# Shaping a minibinder for a dioxygenase domain

The target is the VOC domain of 4-hydroxyphenylpyruvate dioxygenase from Neurospora crassa.

Target sequence: GYDHVTWWVGNAKQAASYYNTVFGFKTLAYRGLETGSRYFASYVVGNADVRFVFTSPIRSQKCLPEEEPISDADRKLLQECHEHLEKHGDAVKDVAFEVDNVDGVFHKAVAAGADVVQEPTTLTDKMHGSVRTAVIRTYGDTTHTLISR

Starting binder sequence: RRRRRRRARLVRRFRFPDGIEIELYVYDGRGVELRIFKINKKNKKKKKKLFAVVRLGREPYDEKKLNVFIKFLEAVA

Folding the sequences together gives this model.
């Protein structure tokens, strides 16, 4: 079922603070420069079973030094995030679903005509265990993350 | 004379565990959006509260991609 919505916004801290103050959400997690994320800040906020992730770029791609040790993946994502912000403003990027069978749902969606953004993969973290994920696109710029925990 | 606002039409409703409901709307002509609701109990009654509106795309309208999306939502519901 529904897992969370990810917003790409200009200021993730401000967006999270707004939802905490106005709608009674609480910050559940943070990722940013202080935790080793060099290019993005993310706030996870929740109110019961409703979860949002607000993500914003910390740095402008234009202002990066030429010798910045940024991976190709992070460079592409940073560019994509800025383009999305230019096109849509603060907007939902991803609606994520928890499913029992990530691979099955993924292949069914692709067979029906969905675009692949990320093939099924397993992410392992010693503190949090393993998750299986995939990402597709069906309509417009919005993606869908499939998660099995 | 002002033009009438586009009207959204509910195409499908998907019910999920934990009181989450997703409604898929199409605006007359070309718009597609999701409305995501939480169903809460208050005073022994169920109330549906909107918490997100996701606009997927307005132009160009693509009925094939909409049908792919509907099939996807059916699979995850």
């Amino acid at each position: 079922g529904y897992d969370h919505v990810t917003w790409w916004v200009g200021n993730a801290k401000q967006a999270a603070s707004y939802y905490n103050t106005v709608f009674g959400f609480k910050t559940l997690a943070y990722r940013g420069l202080e935790t080793g994320s060099r290019y993005f800040a993310s706030y996870v906020v929740g109110n019961a079973d409703v979860r949002f992730v607000f993500t914003s770029p910390i740095r402008s791609q234009k202002c990066l030094p030429e010798e910045e040790p940024i991976s190709d993946a992070d460079r592409k994502l940073l560019q994509e995030c800025h383009e999305h912000l230019e096109k849509h403003g603060d907007a939902v990027k991803d609606v994520a679903f928890e499913v029992d069978n990530v691979d099955g749902v993924f292949h069914k969606a692709v067979a029906a005509g969905a675009d692949v953004v990320q093939e099924p993969t397993t992410l392992t973290d010693k503190m949090h265990g393993s998750v299986r994920t995939a990402v597709i696109r069906t309509y417009g710029d919005t993606t869908h993350t499939l998660i099995s925990r | 004379r002002r033009r009438r606002r586009r009207r959204a039409r509910l195409v499908r409703r998907f019910r999920f565990p934990d009181g989450i409901e997703i409604e898929l709307y199409v605006y007359d002509g070309r718009g597609v959006e999701l409305r995501i609701f939480k169903i809460n109990k208050k005073n022994k009654k169920k109330k549906k509260k909107l918490f997100a509106v996701v606009r997927l795309g307005r132009e160009p309208y693509d009925e094939k991609k909409l049908n792919v999306f509907i099939k996807f939502l059916e699979a995850v519901a």

Every structure and binding outcome here comes from computation, and none has been measured.

## 1. A75K and V76F

In the binder's helix, Ala75 grazes target Val105, and Val76 rests against target Phe97 and Val99. What happens when A75K and V76F enlarge both?

Predicted binding is far weaker, so the starting design remains the parent, the running best on which each candidate is built. No reliable bound arrangement emerges. Crowding is a plausible cause, but neither replacement can be blamed alone.

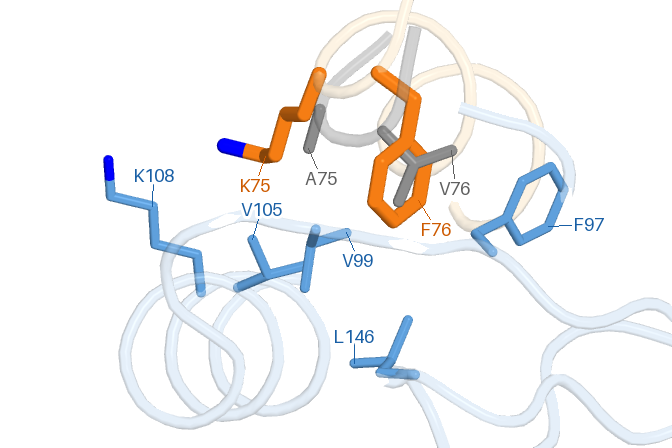
V76F and A75K near target Phe97, Val99 and Val105, with old side chains gray, new ones orange and target residues blue. The close-ups each come from a single predicted structure, whose polar contacts are dashed; a bond that most other predictions lack is treated as absent in the text.

## 2. V68T

The binder's helical Val68 lies against target Ala112, Gly113, Ala114 and Thr138. Does V68T, which adds a hydroxyl to a similar shape, make a difference?

The candidate scores about level with the parent and is set aside. Thr68 keeps those neighbors and hydrogen-bonds to the backbone of target Ala112, perhaps only repaying the cost of taking its hydroxyl out of water.

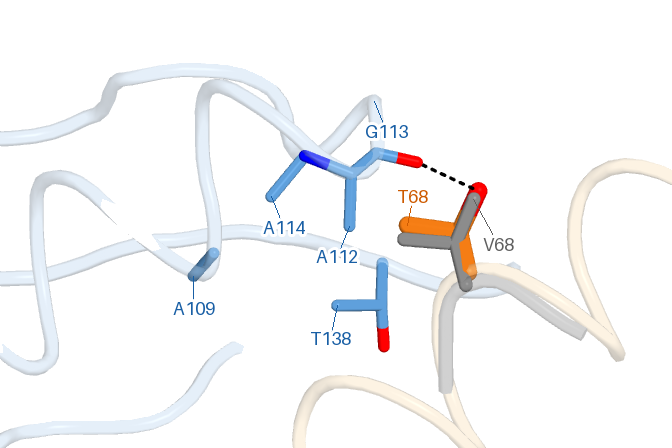
V68T beside target Ala112, Gly113, Ala114 and Thr138.

## 3. V76M

How does V76M fare, putting a long, flexible side chain where binder Val76 meets target Phe97 and Val99?

Predicted affinity decreases, and valine stays. Met76 touches the same pair, and binder Ile36 gains contact with target Tyr2, so the contacts do not explain the decline. The site may prefer a compact residue.

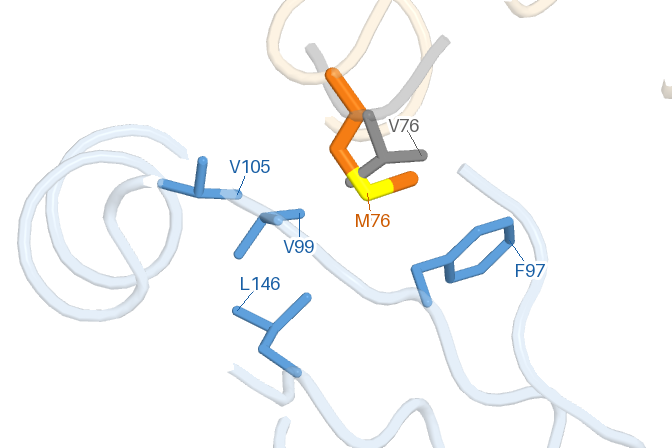
V76M with target Phe97, Val99, Val105 and Leu146.

## 4. E21L and R55P

Binder Glu21, in the second strand, has no lasting target contact, while Arg55, in the fourth, only brushes target Thr142. What follows when E21L and R55P remove both charges?

Predicted binding hardly changes, and the parent stands. Leu21 remains uninvolved and Pro55 just skims Thr142, suggesting that both positions are peripheral.

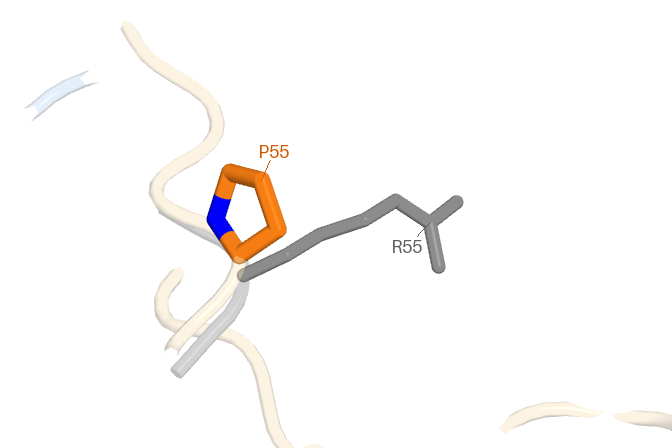
R55P, with no target residue near enough to draw.

## 5. F51I

Phe51, in the binder's fourth strand, nestles against target Tyr2, Val50 and Phe52. What does F51I do by exchanging the ring for a branched chain?

It scores about the same as the parent and is not kept. Ile51 retains only target Val50, so the shrinking contacts do not account for the steady result.

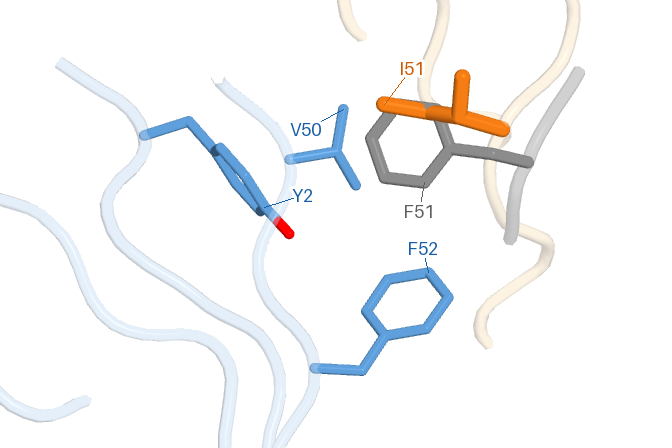
F51I beside target Tyr2, Val50 and Phe52.

## 6. G57S and Y61V

Binder Gly57, in the fourth strand, and Tyr61, in the following loop, each lightly touch target Tyr139. How do G57S and Y61V perform together?

The candidate scores above the parent and takes its place. Ser57 now sits against Tyr139, while Val61 only grazes it. Binder Leu56 loses contact with that tyrosine, and binder Val68 with target Thr138. Serine may add useful surface or steady the strand, though its effect cannot be separated from valine's.

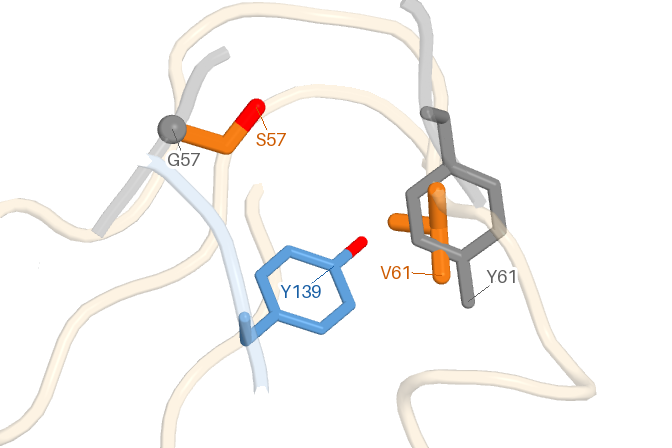
G57S and Y61V around target Tyr139.

## 7. I20E and R55F

Ile20, in the binder's second strand, leans on target Tyr2, and Arg55 still brushes target Thr142. Where do I20E and R55F lead?

Predicted binding is weaker, and both are dropped. Glu20 keeps the Tyr2 contact and adds a hydrogen bond to its backbone, while Phe55 finds no steady partner. Partly burying a carboxylate may cost more than the bond returns, but Phe55 or contact shifts elsewhere could contribute.

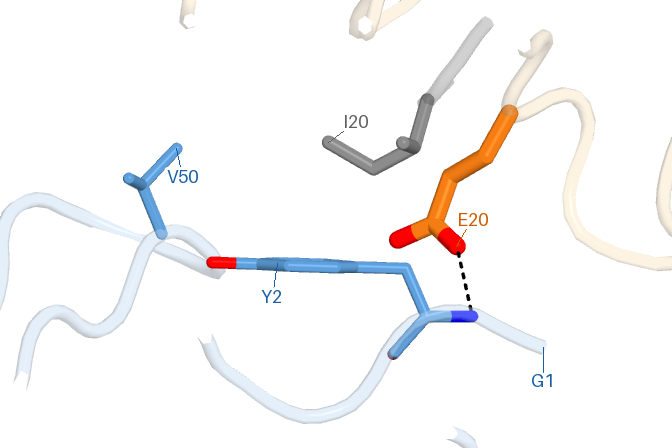
I20E with target Gly1, Tyr2 and Val50.

## 8. A52E and D62I

In this parent, fourth-strand Ala52 just reaches target Trp7, and loop residue Asp62 makes a backbone hydrogen bond to target Tyr139. What comes of A52E with D62I?

The pair scores below the parent and is discarded. Ile62 preserves the backbone bond, and Glu52 presses against target Trp7 and Val92. A charge probably suits these hydrophobic neighbors poorly, although losing the aspartate could also matter.

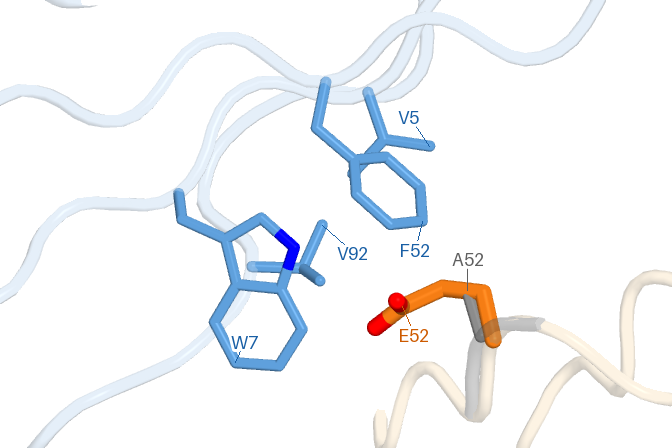
A52E among target Val5, Trp7, Phe52 and Val92.

## 9. F51M

Binder Phe51 still meets target Tyr2, Val50 and Phe52. How does that patch respond to the flexible side chain of F51M?

Predicted affinity decreases, so phenylalanine remains. Met51 keeps target Val50 but trades the other two for target Phe25. Isoleucine loses the same aromatic partners without penalty, so methionine's flexibility or altered placement may be the difference.

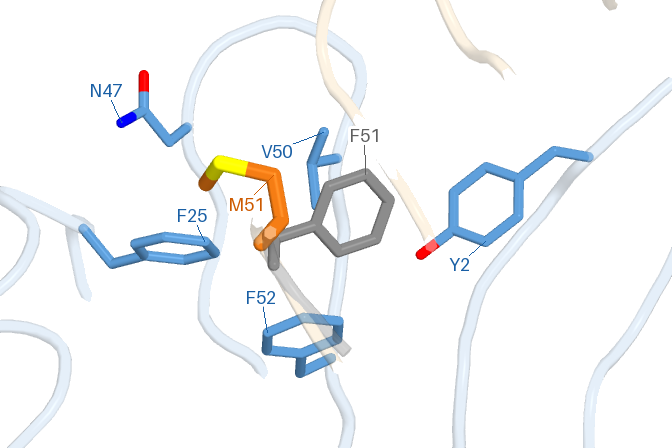
F51M near target Tyr2, Phe25, Val50 and Phe52.

## 10. L56E

Leu56, in the binder's fourth strand, currently rests on target Thr142. What is the effect of adding a charge with L56E?

Predicted binding is essentially unchanged, and leucine stays. Glu56 contacts target Tyr139 and Thr142, while binder Leu73 loses target Phe97. This position may be open enough for the charge to remain hydrated.

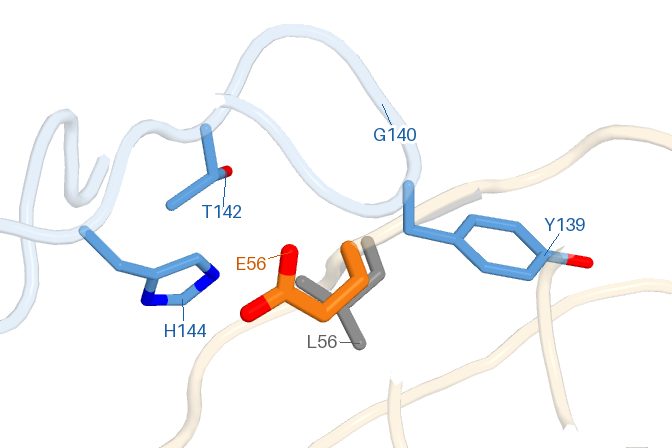
L56E beside target Tyr139, Gly140 and Thr142.

## 11. I20Y and L56N

With binder Ile20 against target Tyr2 and Leu56 against target Thr142, what do I20Y and L56N bring?

The candidate roughly ties with the parent, which is retained. Tyr20 holds on to Tyr2 and hydrogen-bonds to the backbone of target Asp49, while Asn56 only skims target Tyr139 through Thr142. A gain and a loss may cancel, or both may be small.

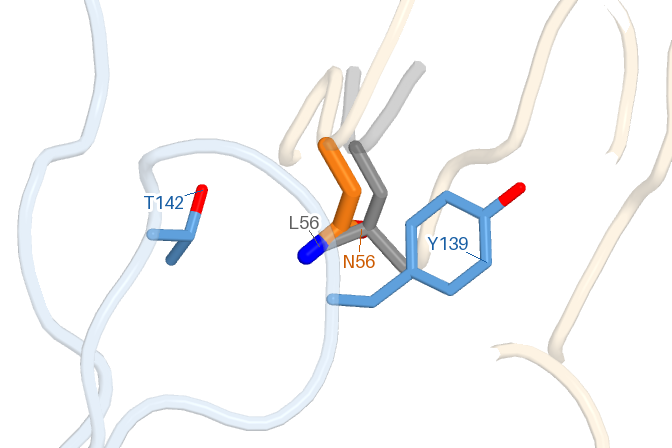
L56N with target Tyr139 and Thr142.

## 12. I20Y and F51Y

Binder Ile20 and Phe51 share target Tyr2, and Phe51 also touches target Val50 and Phe52. What if I20Y is paired with F51Y?

Predicted binding is weaker, and neither is adopted. Tyr20 contacts target Tyr2, Asp49 and Val50, hydrogen-bonding to the Val50 backbone. Tyr51 leaves its former partners for target Phe25. Since I20Y is tolerated alongside L56N, the hydroxyl at position 51 is the likelier cause, though it is not tested alone.

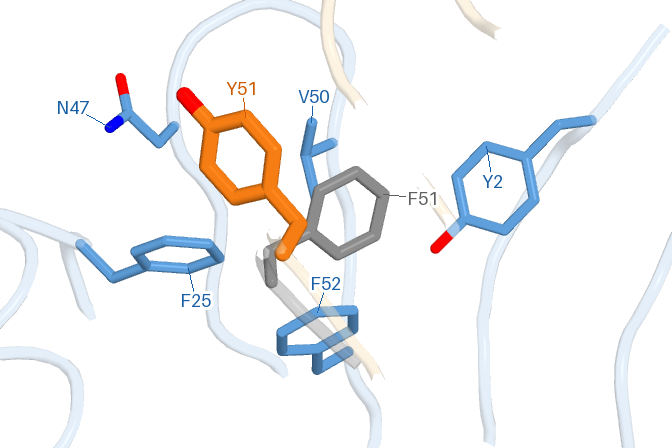
F51Y near target Tyr2, Phe25, Val50 and Phe52.

## 13. A52V and V68T

Binder Ala52 grazes target Trp7, and Val68 now lies against only target Ala112. How does A52V combined with V68T turn out?

Predicted affinity increases, making this the new parent. Val52 fits against target Trp7 and Phe52. Thr68 hydrogen-bonds to the Ala112 backbone and also reaches target Gly113, Ala114 and Thr138. V68T alone is neutral in the starting design, which points toward better hydrophobic filling by valine, but the parent has since changed and both may help.

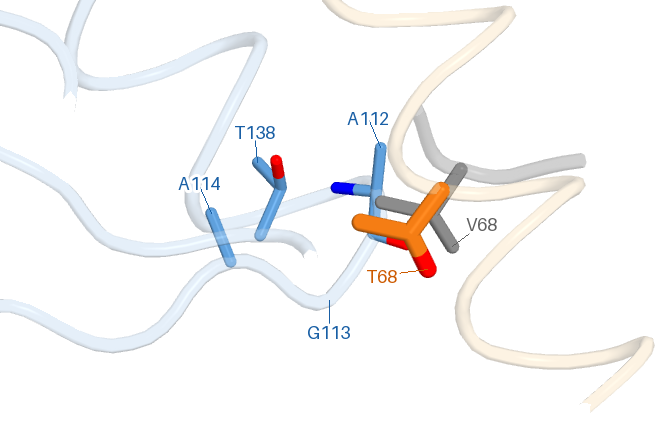
V68T against target Ala112, Gly113, Ala114 and Thr138.

## 14. L56V and F72L

Binder Leu56 touches target Tyr139 and Thr142, while helical Phe72 sits among target Phe97, Ile136, Thr138, His144 and Leu146. What happens when L56V and F72L shrink both?

The candidate scores close to the parent and is not carried forward. Val56 keeps Tyr139, and Leu72 keeps Ile136, Thr138 and His144. Leucine may fill enough of the pocket, and a new contact between binder Phe69 and target Tyr139 may compensate.

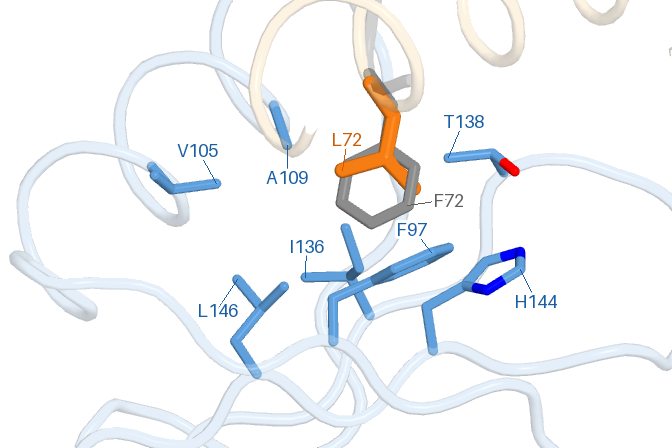
F72L among target Phe97, Ile136, Thr138, His144 and Leu146.

## 15. F16R

Phe16, in the binder's first strand, contacts target Gly1 and Phe97. How much changes when F16R swaps the ring for a positive charge?

Predicted affinity holds about steady, and the parent stays. Arg16 keeps only Gly1. Among several gains and losses elsewhere, binder Val76 forms a backbone-to-backbone hydrogen bond with target Gly1, possibly offsetting the missing ring.

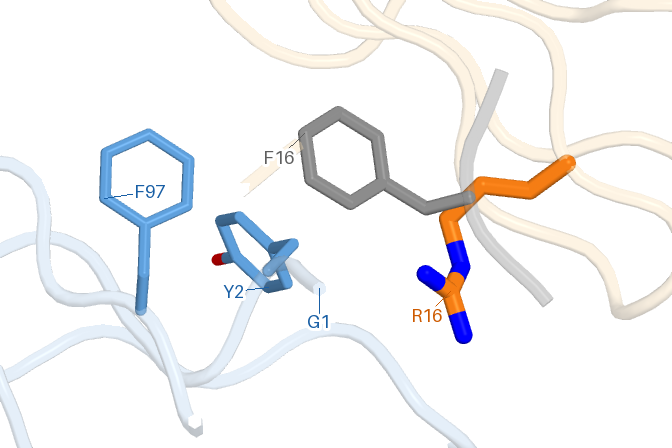
F16R beside target Gly1, Tyr2 and Phe97.

## 16. F69Q

The binder's helical Phe69 lies against target Thr138 and His144. What does F69Q do by offering them an amide?

Predicted binding is stronger, and the candidate becomes the parent. Gln69 hydrogen-bonds to both residues, and binder Ile36 gains contact with target Val95. Threonine and histidine carry polar groups, which glutamine probably satisfies better than a phenyl ring can.

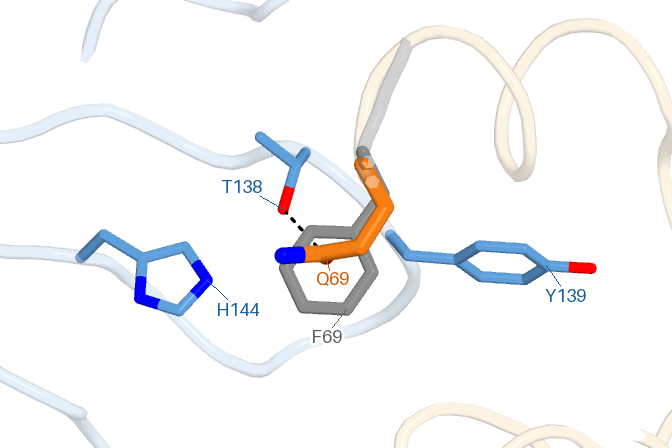
F69Q with target Thr138, Tyr139 and His144.

## 17. R55P

Binder Arg55 still has only a glancing contact with target Thr142. What does R55P do on its own?

It scores on a par with the parent, so arginine stays. Pro55 makes the same faint contact. Proline often disrupts strands, but this position appears to accommodate it.

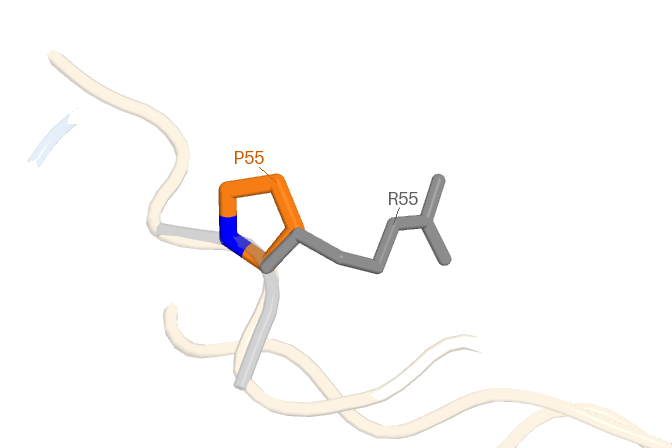
R55P, with no target residue close enough to show.

## What the target wants from a binder

The best design is candidate 16, which carries A52V, G57S, Y61V, V68T and F69Q. It scores far above the starting design, and its interface is confidently predicted.

Final binder sequence: RRRRRRRARLVRRFRFPDGIEIELYVYDGRGVELRIFKINKKNKKKKKKLFVVVRLSREPVDEKKLNTQIKFLEAVA

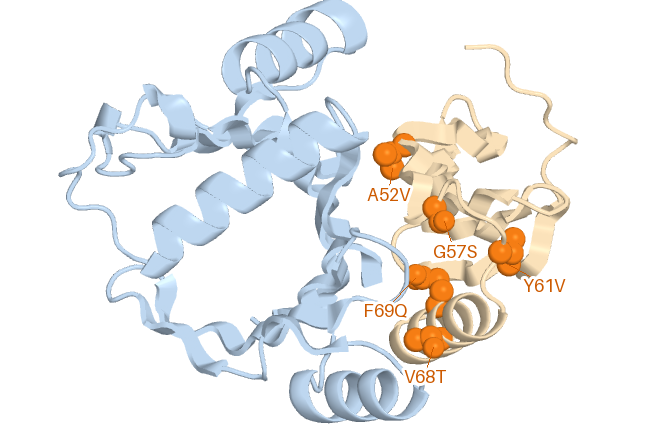
The final complex, with the target pale blue, the binder pale orange and side chains that differ from the start as orange spheres.

The predictions favor hydrophobic side chains where the binder's fourth strand meets the target's nonpolar surface: Phe51 against target Tyr2, Val50 and Phe52, Val52 against target Trp7 and Phe52, and Val54 against target Val92 and Val95. Around target Tyr139, they favor binder Ser57 together with Val61, alongside the backbone hydrogen bond from position 62.

On the binder's helix, they favor a mixture. Gln69 supplies polar partners for target Thr138 and His144, and Thr68, adopted together with Val52, bonds to the backbone of target Ala112. Position 72 suits a hydrophobe such as phenylalanine or leucine, and position 76 a compact valine. Binder positions 16, 21 and 56 accept the changes tried, and 55 accepts proline.

The predictions disfavor methionine at binder positions 51 and 76. Paired replacements also warn, less certainly, against glutamate at 20 or 52, tyrosine at 51, and especially Lys75 combined with Phe76. An added hydrogen bond alone does not ensure stronger predicted binding: each side chain needs to suit the size and polarity of the surface it faces.